Interviewer: A loop methionine sits in the binding site on ribosome maturation factor RimM, from a Bdellovibrionales bacterium. The target sequence is: MAIENEKTNFYSVGRVKEAHGLRGELYVKLRSKRADWLEQIENVFLAKSEQGMEIKKFHLEKAKVHKEGLILKLKEISDRTQAEQCKGQFMLIPSSLLLTSDEKNYYFYEIQGFKVIDSKLGEVGVIKNFGSNGAQDLILVEGRFGEVDIPYIDEFIDKVDFKKREILMNLPEGLVELNVN

The starting minibinder, of 74 residues, is: GRRLLKERTITVPADLTPMKSFSIIIDQLEAMAEEIKAENPELAGAVDNGQLGIQQDGNTYNLKIYLPDEDDLQ

The predicted pose of the binder on its target:
């Protein structure tokens, strides 16, 4: 098959933004506002990179929703100094907890790495990151047009294909050119 | 491309939760990394920054550890 998806058995759901308090809690900012998987986890996995080998396993003692993320208490992290050493690390969970196969009800991080294909332009690139212009959520796509910010709104989305890891879009003429970074 | 350093196939019990299956996979990857370091002490730092490949067929997993091309010294 000529198309190689970078599907893995785990996904990054967020990053440790800061130590919380003095007793080793972590504030993890989530990529999505949803955390339906939270009641299904008993461990937290942290890694220095999304594709990296070094993944550390922690036992989850307590989790609570806070702002755009979670405050986590992990058994192995007992003070602020230890918590600060986790800053910037990615929180990973098994992909089977995230993949709903619902093309209309999915988390944003589930589509990171997906190929964006426009009905007129063809392949635009691969989703590398997400952003906002203050009014709209953006996908940050890197490919043959360079780095392009694309508004991720239902009007532009034809199909999200989780098996092929592709998003078919119908972008307004000229939009890609206007949003090149 | 990427340099494959170690490959291993494991089969986990079929009725494990996704979290328990993933925990076993992570333990195996850690063991594989230690084997690479024992066999190739000069790669110890590079292995910690290696890349993972995981392929699943039912409850059987093929685990691969790669050395990235352009970031061997991170």

Designer: Every structure and effect on binding here comes from computation rather than experiment. Each mutant is compared with the parent sequence, meaning the best design so far.

Interviewer: Does putting serine in place of the binder's Leu52, glutamate in place of Gln55 and isoleucine in place of Asn62 help or hurt?

Designer: Neither, by prediction, so the parent stays. Leu52 lies against target Phe10, Gly52 and Met53, whereas serine finds no lasting partner. Binder Gly50 and Ile65 also let go of Met53. The contacts don't explain why these losses are tolerated.

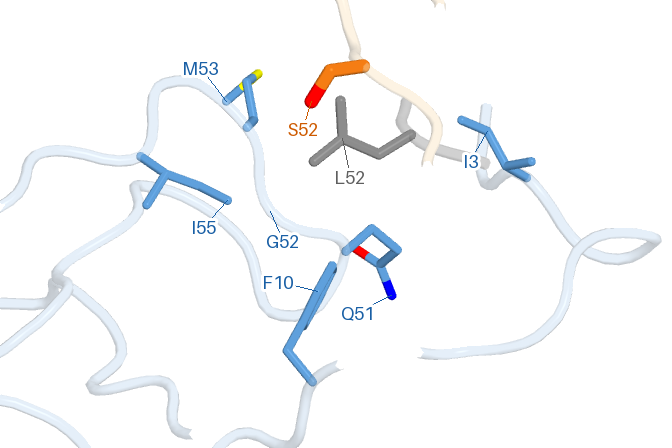
Serine (orange, new) in place of Leu52 (gray, old), with target residues including Phe10 and Met53 in blue. Here and below, any dashes link polar atoms that lie close in one sampled model; the text goes by what most predictions agree on, which may be fewer bonds.

Interviewer: What is expected from phenylalanine in place of Pro18, glutamate in place of Asp48 and isoleucine in place of Leu52?

Designer: Diminished binding is expected, with no reliable model of the complex. Pro18 fits against target Pro94 and Leu97, where a large ring may lack room, but the other substitutions could also contribute.

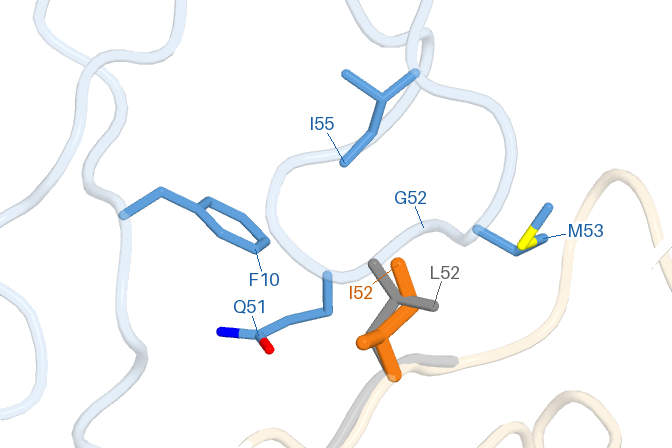
Isoleucine in place of Leu52, overlaid on the parent's pose near target Phe10 and Met53.

Interviewer: Is the binder predicted to stick better with tyrosine in place of Phe22, isoleucine in place of Glu30 and tryptophan in place of Ile54?

Designer: No, predicted binding is worse, and the binder's placement is uncertain. Binder Phe22 and Ile54 both touch target Phe10, so enlarging them together may crowd it.

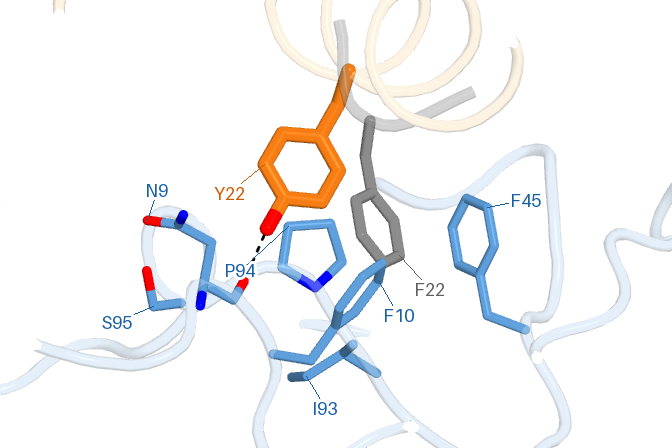
Tyrosine in place of Phe22, near target Phe10, Phe45 and Pro94.

Interviewer: Rank asparagine in place of Glu30, lysine in place of Gln51 and glutamate in place of Gln55 against the parent.

Designer: The mutant appears stronger in the model and becomes the parent sequence. Glu30 only grazes target Met53, while the shorter, neutral Asn30 hydrogen-bonds to the backbone of target Ile55. Lys51 rests on target Gln51, and Glu55 has no stable contact. Binder Arg2 also gains a salt bridge to target Glu6, and binder Ile54 a backbone hydrogen bond to target Lys7. No substitution can be credited alone.

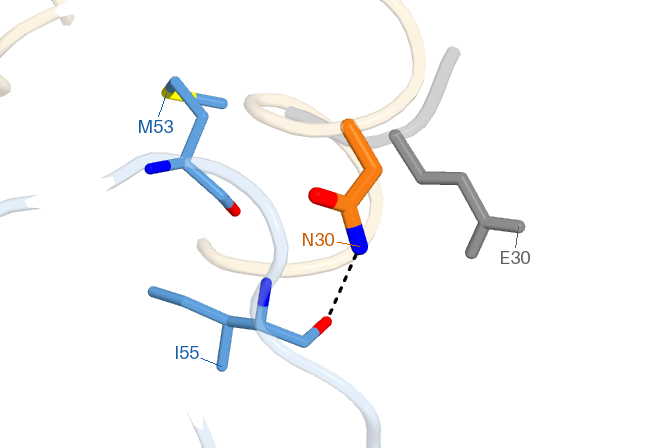
Asparagine in place of Glu30, beside target Met53 and Ile55.

Interviewer: Do tyrosine in place of Phe22, leucine in place of Ala33 and aspartate in place of Gly53 help or hurt?

Designer: They hurt predicted binding. Each gains something on the target: Tyr22 hydrogen-bonds to Thr8, Leu33 covers Met53 and Glu54, and Asp53 pairs with Lys7. But the binder shifts, losing its Arg2 salt bridge and the packing of its Asp48 and Lys51, which may outweigh the gains.

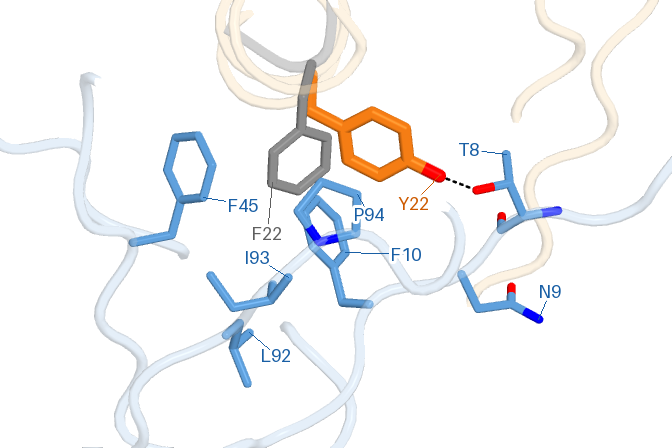
Tyrosine in place of Phe22, near target Thr8, Phe10 and Pro94.

Interviewer: What is the expected outcome of glutamine in place of Phe22, asparagine in place of Asp27 and phenylalanine in place of Lys51?

Designer: Much weaker binding is predicted, with no dependable pose. Glutamine removes the ring that meets target Phe10, Phe45, Ile93 and Pro94, and asparagine removes the charge that pairs with target Lys57. Either could be costly.

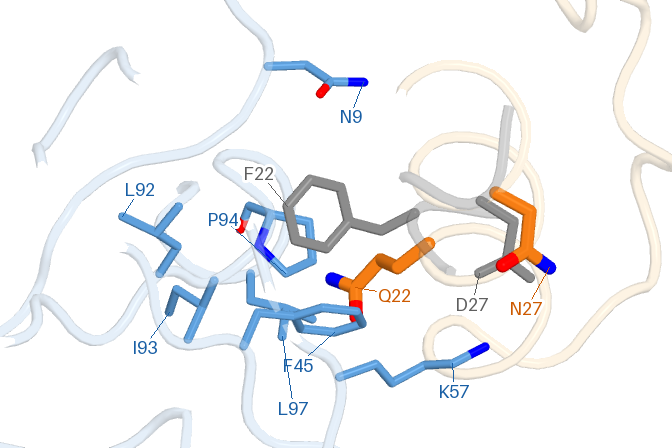
Glutamine in place of Phe22 and asparagine in place of Asp27, overlaid on the parent's pose near target Phe45 and Lys57.

Interviewer: Is modelled binding better with phenylalanine in place of Ile26, leucine in place of Lys51 and histidine in place of Ile54?

Designer: No, it is predicted to be far worse, and the geometry is unresolved. Ile26 sits on target Phe45 and Ile55, and binder Ile54 along target Thr8 to Phe10. Flat rings may fit poorly where these branched side chains sit.

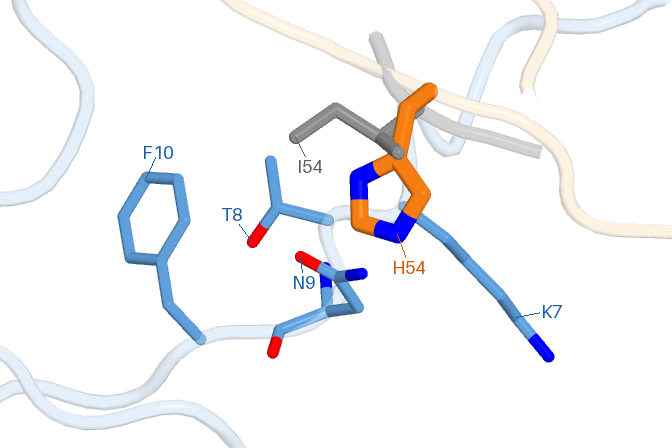
Histidine in place of Ile54, superimposed on the parent's pose beside target Lys7 through Phe10.

Interviewer: Which is predicted to bind more strongly, the parent or a mutant with proline in place of Lys20, leucine in place of Val47 and asparagine in place of Leu52?

Designer: The parent, by a wide predicted margin. The mutant cannot be placed reliably. Lys20 hardly reaches the target, but proline there could distort the main binding helix. Asparagine also removes the leucine that meets target Phe10 and Met53.

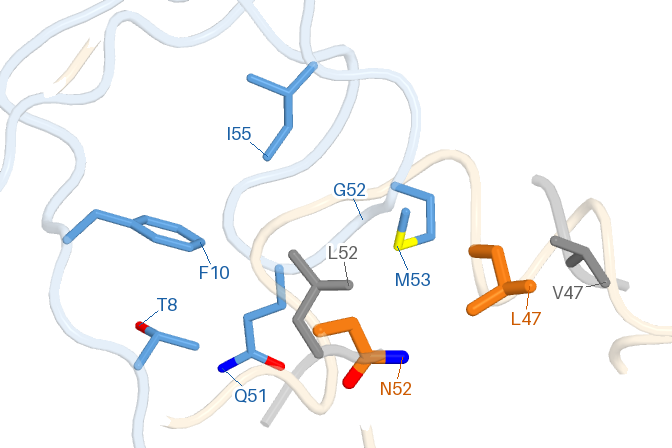
Asparagine in place of Leu52 and leucine in place of Val47, overlaid on the parent's pose near target Phe10 and Met53.

Interviewer: Do valine in place of Met19, tyrosine in place of Asp27 and serine in place of Ile54 help or hurt?

Designer: They hurt predicted binding severely, leaving no trustworthy pose. Met19 reaches target Ile41, Asn43, Phe45, Pro94 and Leu97, a patch valine is likely too short to span. The charge facing target Lys57 and the nonpolar side chain facing target Phe10 go too.

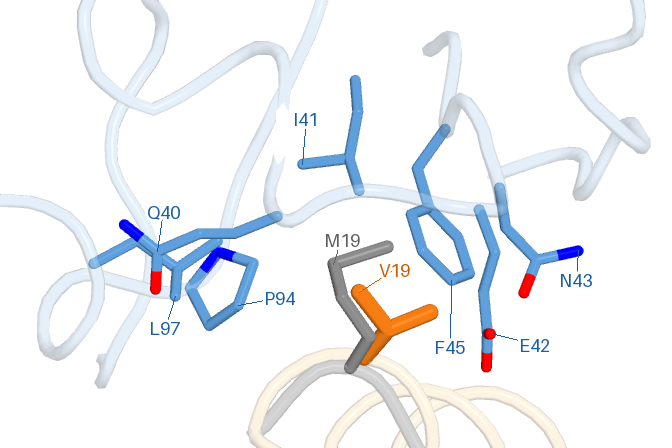
Valine in place of Met19, superimposed on the parent's pose near target Ile41, Phe45 and Leu97.

Interviewer: What is expected from leucine in place of Arg2, leucine in place of Ala33 and serine in place of Leu52?

Designer: Greatly improved binding is predicted, and all three carry forward. Leu33 lies on target Met53 and Glu54, spanning a gap alanine leaves. Ser52 trades nonpolar packing for hydrogen bonds to the backbone of target Gln51 and Gly52. Leu2 gives up the salt bridge to target Glu6, while binder Lys37 gains one to target Glu54. Ser52 makes no such bonds in the first mutant, so its value seems to depend on its surroundings.

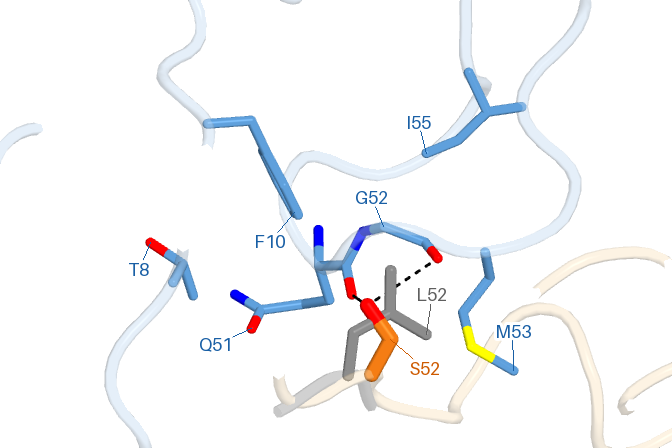
Serine in place of Leu52, beside target Gln51, Gly52 and Met53.

Interviewer: Is the binder expected to stick better with tyrosine in place of Phe22, glutamate in place of Asp48 and aspartate in place of Gly53?

Designer: Yes, modelled binding improves, making this the parent sequence. Tyr22 keeps a ring against target Phe10 and Pro94 and adds hydrogen bonds to Thr8. Asp53 pairs with target Lys7 and hydrogen-bonds to Asn9. Glu48 avoids Asp48's close approach to the similarly charged target Glu54. The earlier mutant with Tyr22, Leu33 and Asp53 lacks Leu2, Glu48 and Ser52, so that background appears to matter.

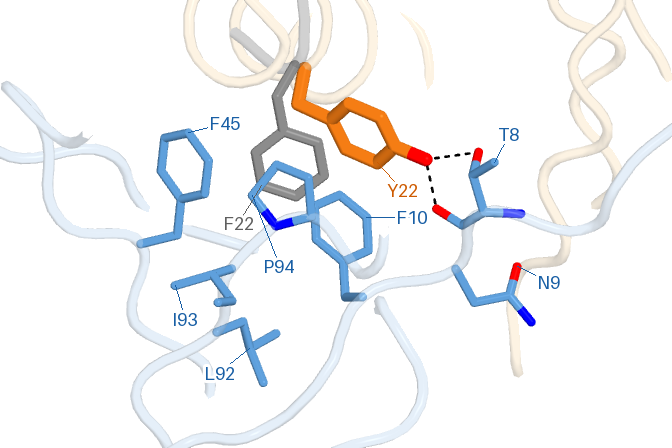
Tyrosine in place of Phe22, with target Thr8, Phe10 and Pro94.

Interviewer: Rank arginine in place of Lys51, alanine in place of Ser52 and histidine in place of Ile65 against the parent.

Designer: The parent is predicted to bind far more strongly, and the mutant has no convincing pose. Alanine lacks the hydroxyl that bonds to the backbone of target Gly52, and histidine puts a polar ring where Ile65 meets target Met53. Both plausibly loosen the hold on that loop.

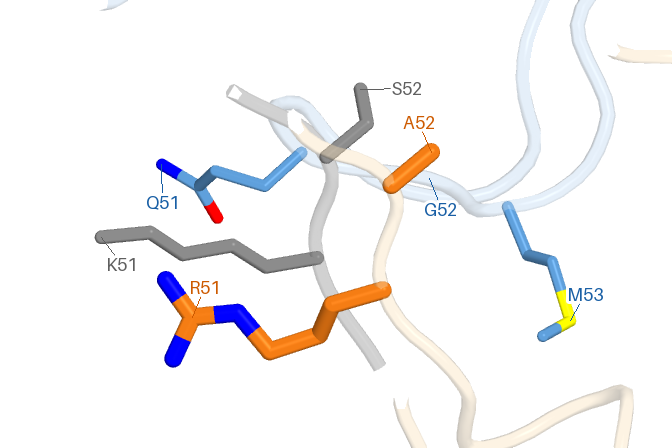
Alanine in place of Ser52 and arginine in place of Lys51, beside target Gln51, Gly52 and Met53.

Interviewer: Do glutamate in place of Pro18, valine in place of Met19 and valine in place of Ile54 help or hurt?

Designer: They hurt badly in the model. Glu18 exchanges packing on target Pro94 and Leu97 for a hydrogen bond to Ser96. Val19 retains only Leu97 of methionine's target partners, and Val54 loses both target Phe10 and the hydrogen bonds to Thr8 and Asn9. The polar gain apparently cannot repay those losses.

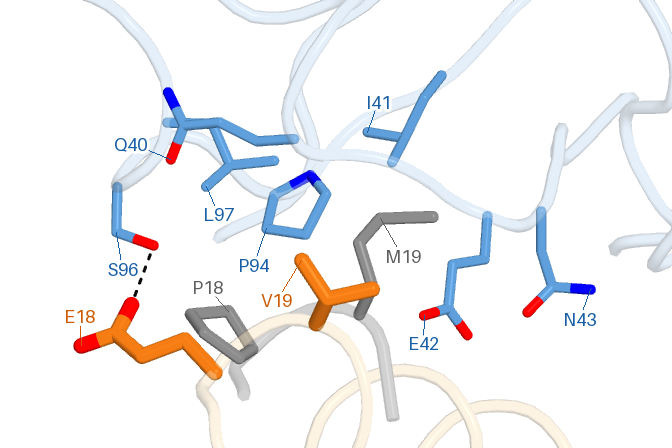
Valine in place of Met19 and glutamate in place of Pro18, near target Pro94, Ser96 and Leu97.

Interviewer: What should we expect from valine in place of Leu33, lysine in place of Val47 and lysine in place of Glu55?

Designer: Sharply diminished binding is predicted. Binder positions 33 and 47 both touch target Met53 but stop packing on Glu54, and Lys47 forms no salt bridge with it. Binder Tyr22 loses a hydrogen bond to target Thr8, and binder Ser23 and Ile26 lose contacts with target Lys57, suggesting a disturbance along the helix.

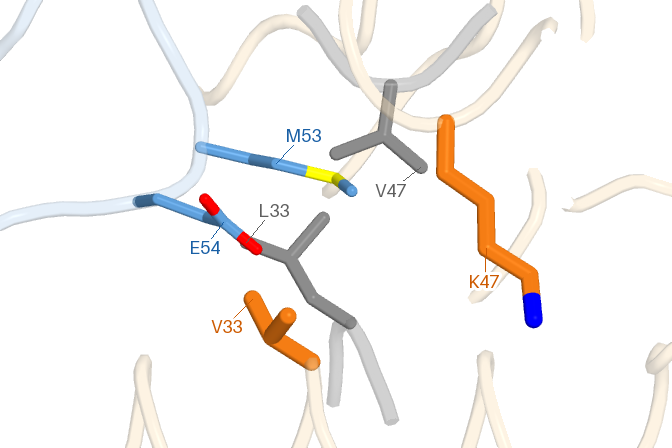
Valine in place of Leu33 and lysine in place of Val47, beside target Met53 and Glu54.

Interviewer: Does predicted binding improve with arginine in place of Lys20, valine in place of Leu29 and phenylalanine in place of Val47?

Designer: No, computed binding is far worse. Phe47 adds contact with target Met53, but the salt bridge between binder Lys37 and target Glu54 disappears, perhaps displaced by the ring. Positions 20 and 29 remain marginal, so the contacts only partly explain such a large drop.

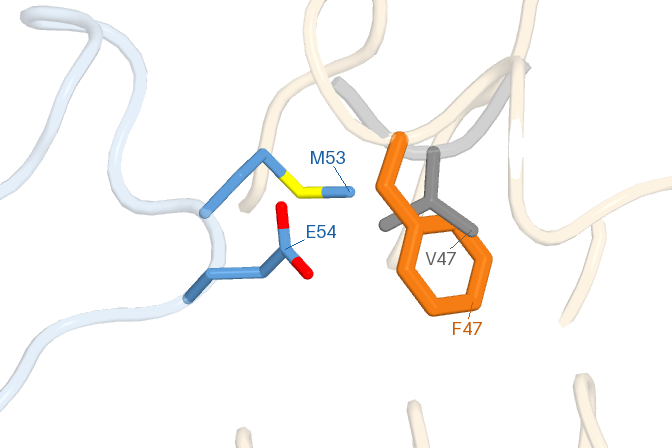
Phenylalanine in place of Val47, next to target Met53 and Glu54.

Interviewer: How does a mutant with valine in place of Met19, histidine in place of Asp27 and glutamate in place of Lys51 rank against the parent?

Designer: The parent is far stronger by prediction, and the mutant's position is uncertain. Shortening Met19 and removing the negative partner of target Lys57 are plausible causes, though neither is tested alone.

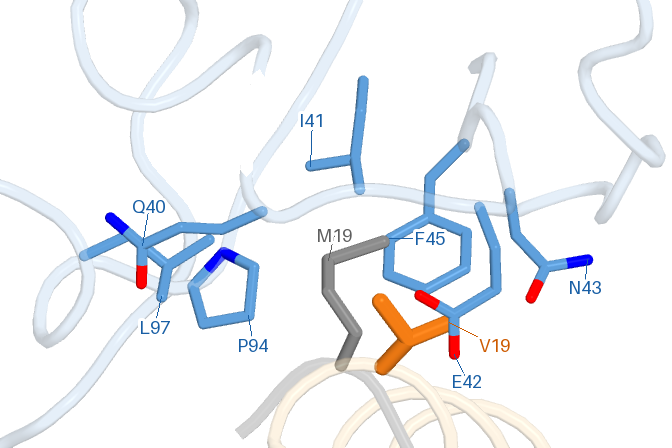
Valine in place of Met19, overlaid on the parent's pose near target Ile41, Phe45 and Pro94.

Interviewer: Which design is best overall?

Designer: The one carrying Leu2, Tyr22, Asn30, Leu33, Glu48, Lys51, Ser52, Asp53 and Glu55. It is predicted to bind far better than the start, with a confidently modelled interface. Its sequence is: GLRLLKERTITVPADLTPMKSYSIIIDQLNAMLEEIKAENPELAGAVENGKSDIEQDGNTYNLKIYLPDEDDLQ

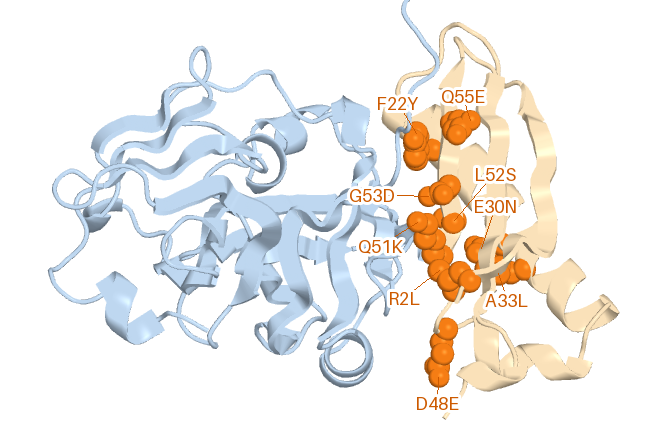
The final complex, with the target pale blue, the binder pale orange and side chains that differ from the start as orange spheres.

Interviewer: What does this target want from a binder?

Designer: The predictions favor a helix laying Pro18, a long Met19, an aromatic residue at 22 and Ile26 across the target's nonpolar patch around Phe10, Phe45, Pro94 and Leu97. Further along, they favor Asp27 opposite target Lys57, Asn30 bonding to the backbone of target Ile55, and the binder's Leu33, Lys37 and compact Val47 around target Met53 and Glu54.

On the binder's strand, they favor Ser52 bonding to the target's loop backbone, Asp53 opposite target Lys7, and Ile54 and Gln56 pairing with the backbone of target Thr8 and Glu6. Tyr22, Ser52 and Asp53 accompany gains only in some combinations.

Because substitutions come in groups, the warnings are inferences: the predictions disfavor shortening Met19, removing Asp27's charge, replacing Pro18 or Ile54, enlarging Val47, and adding proline within the binding helix.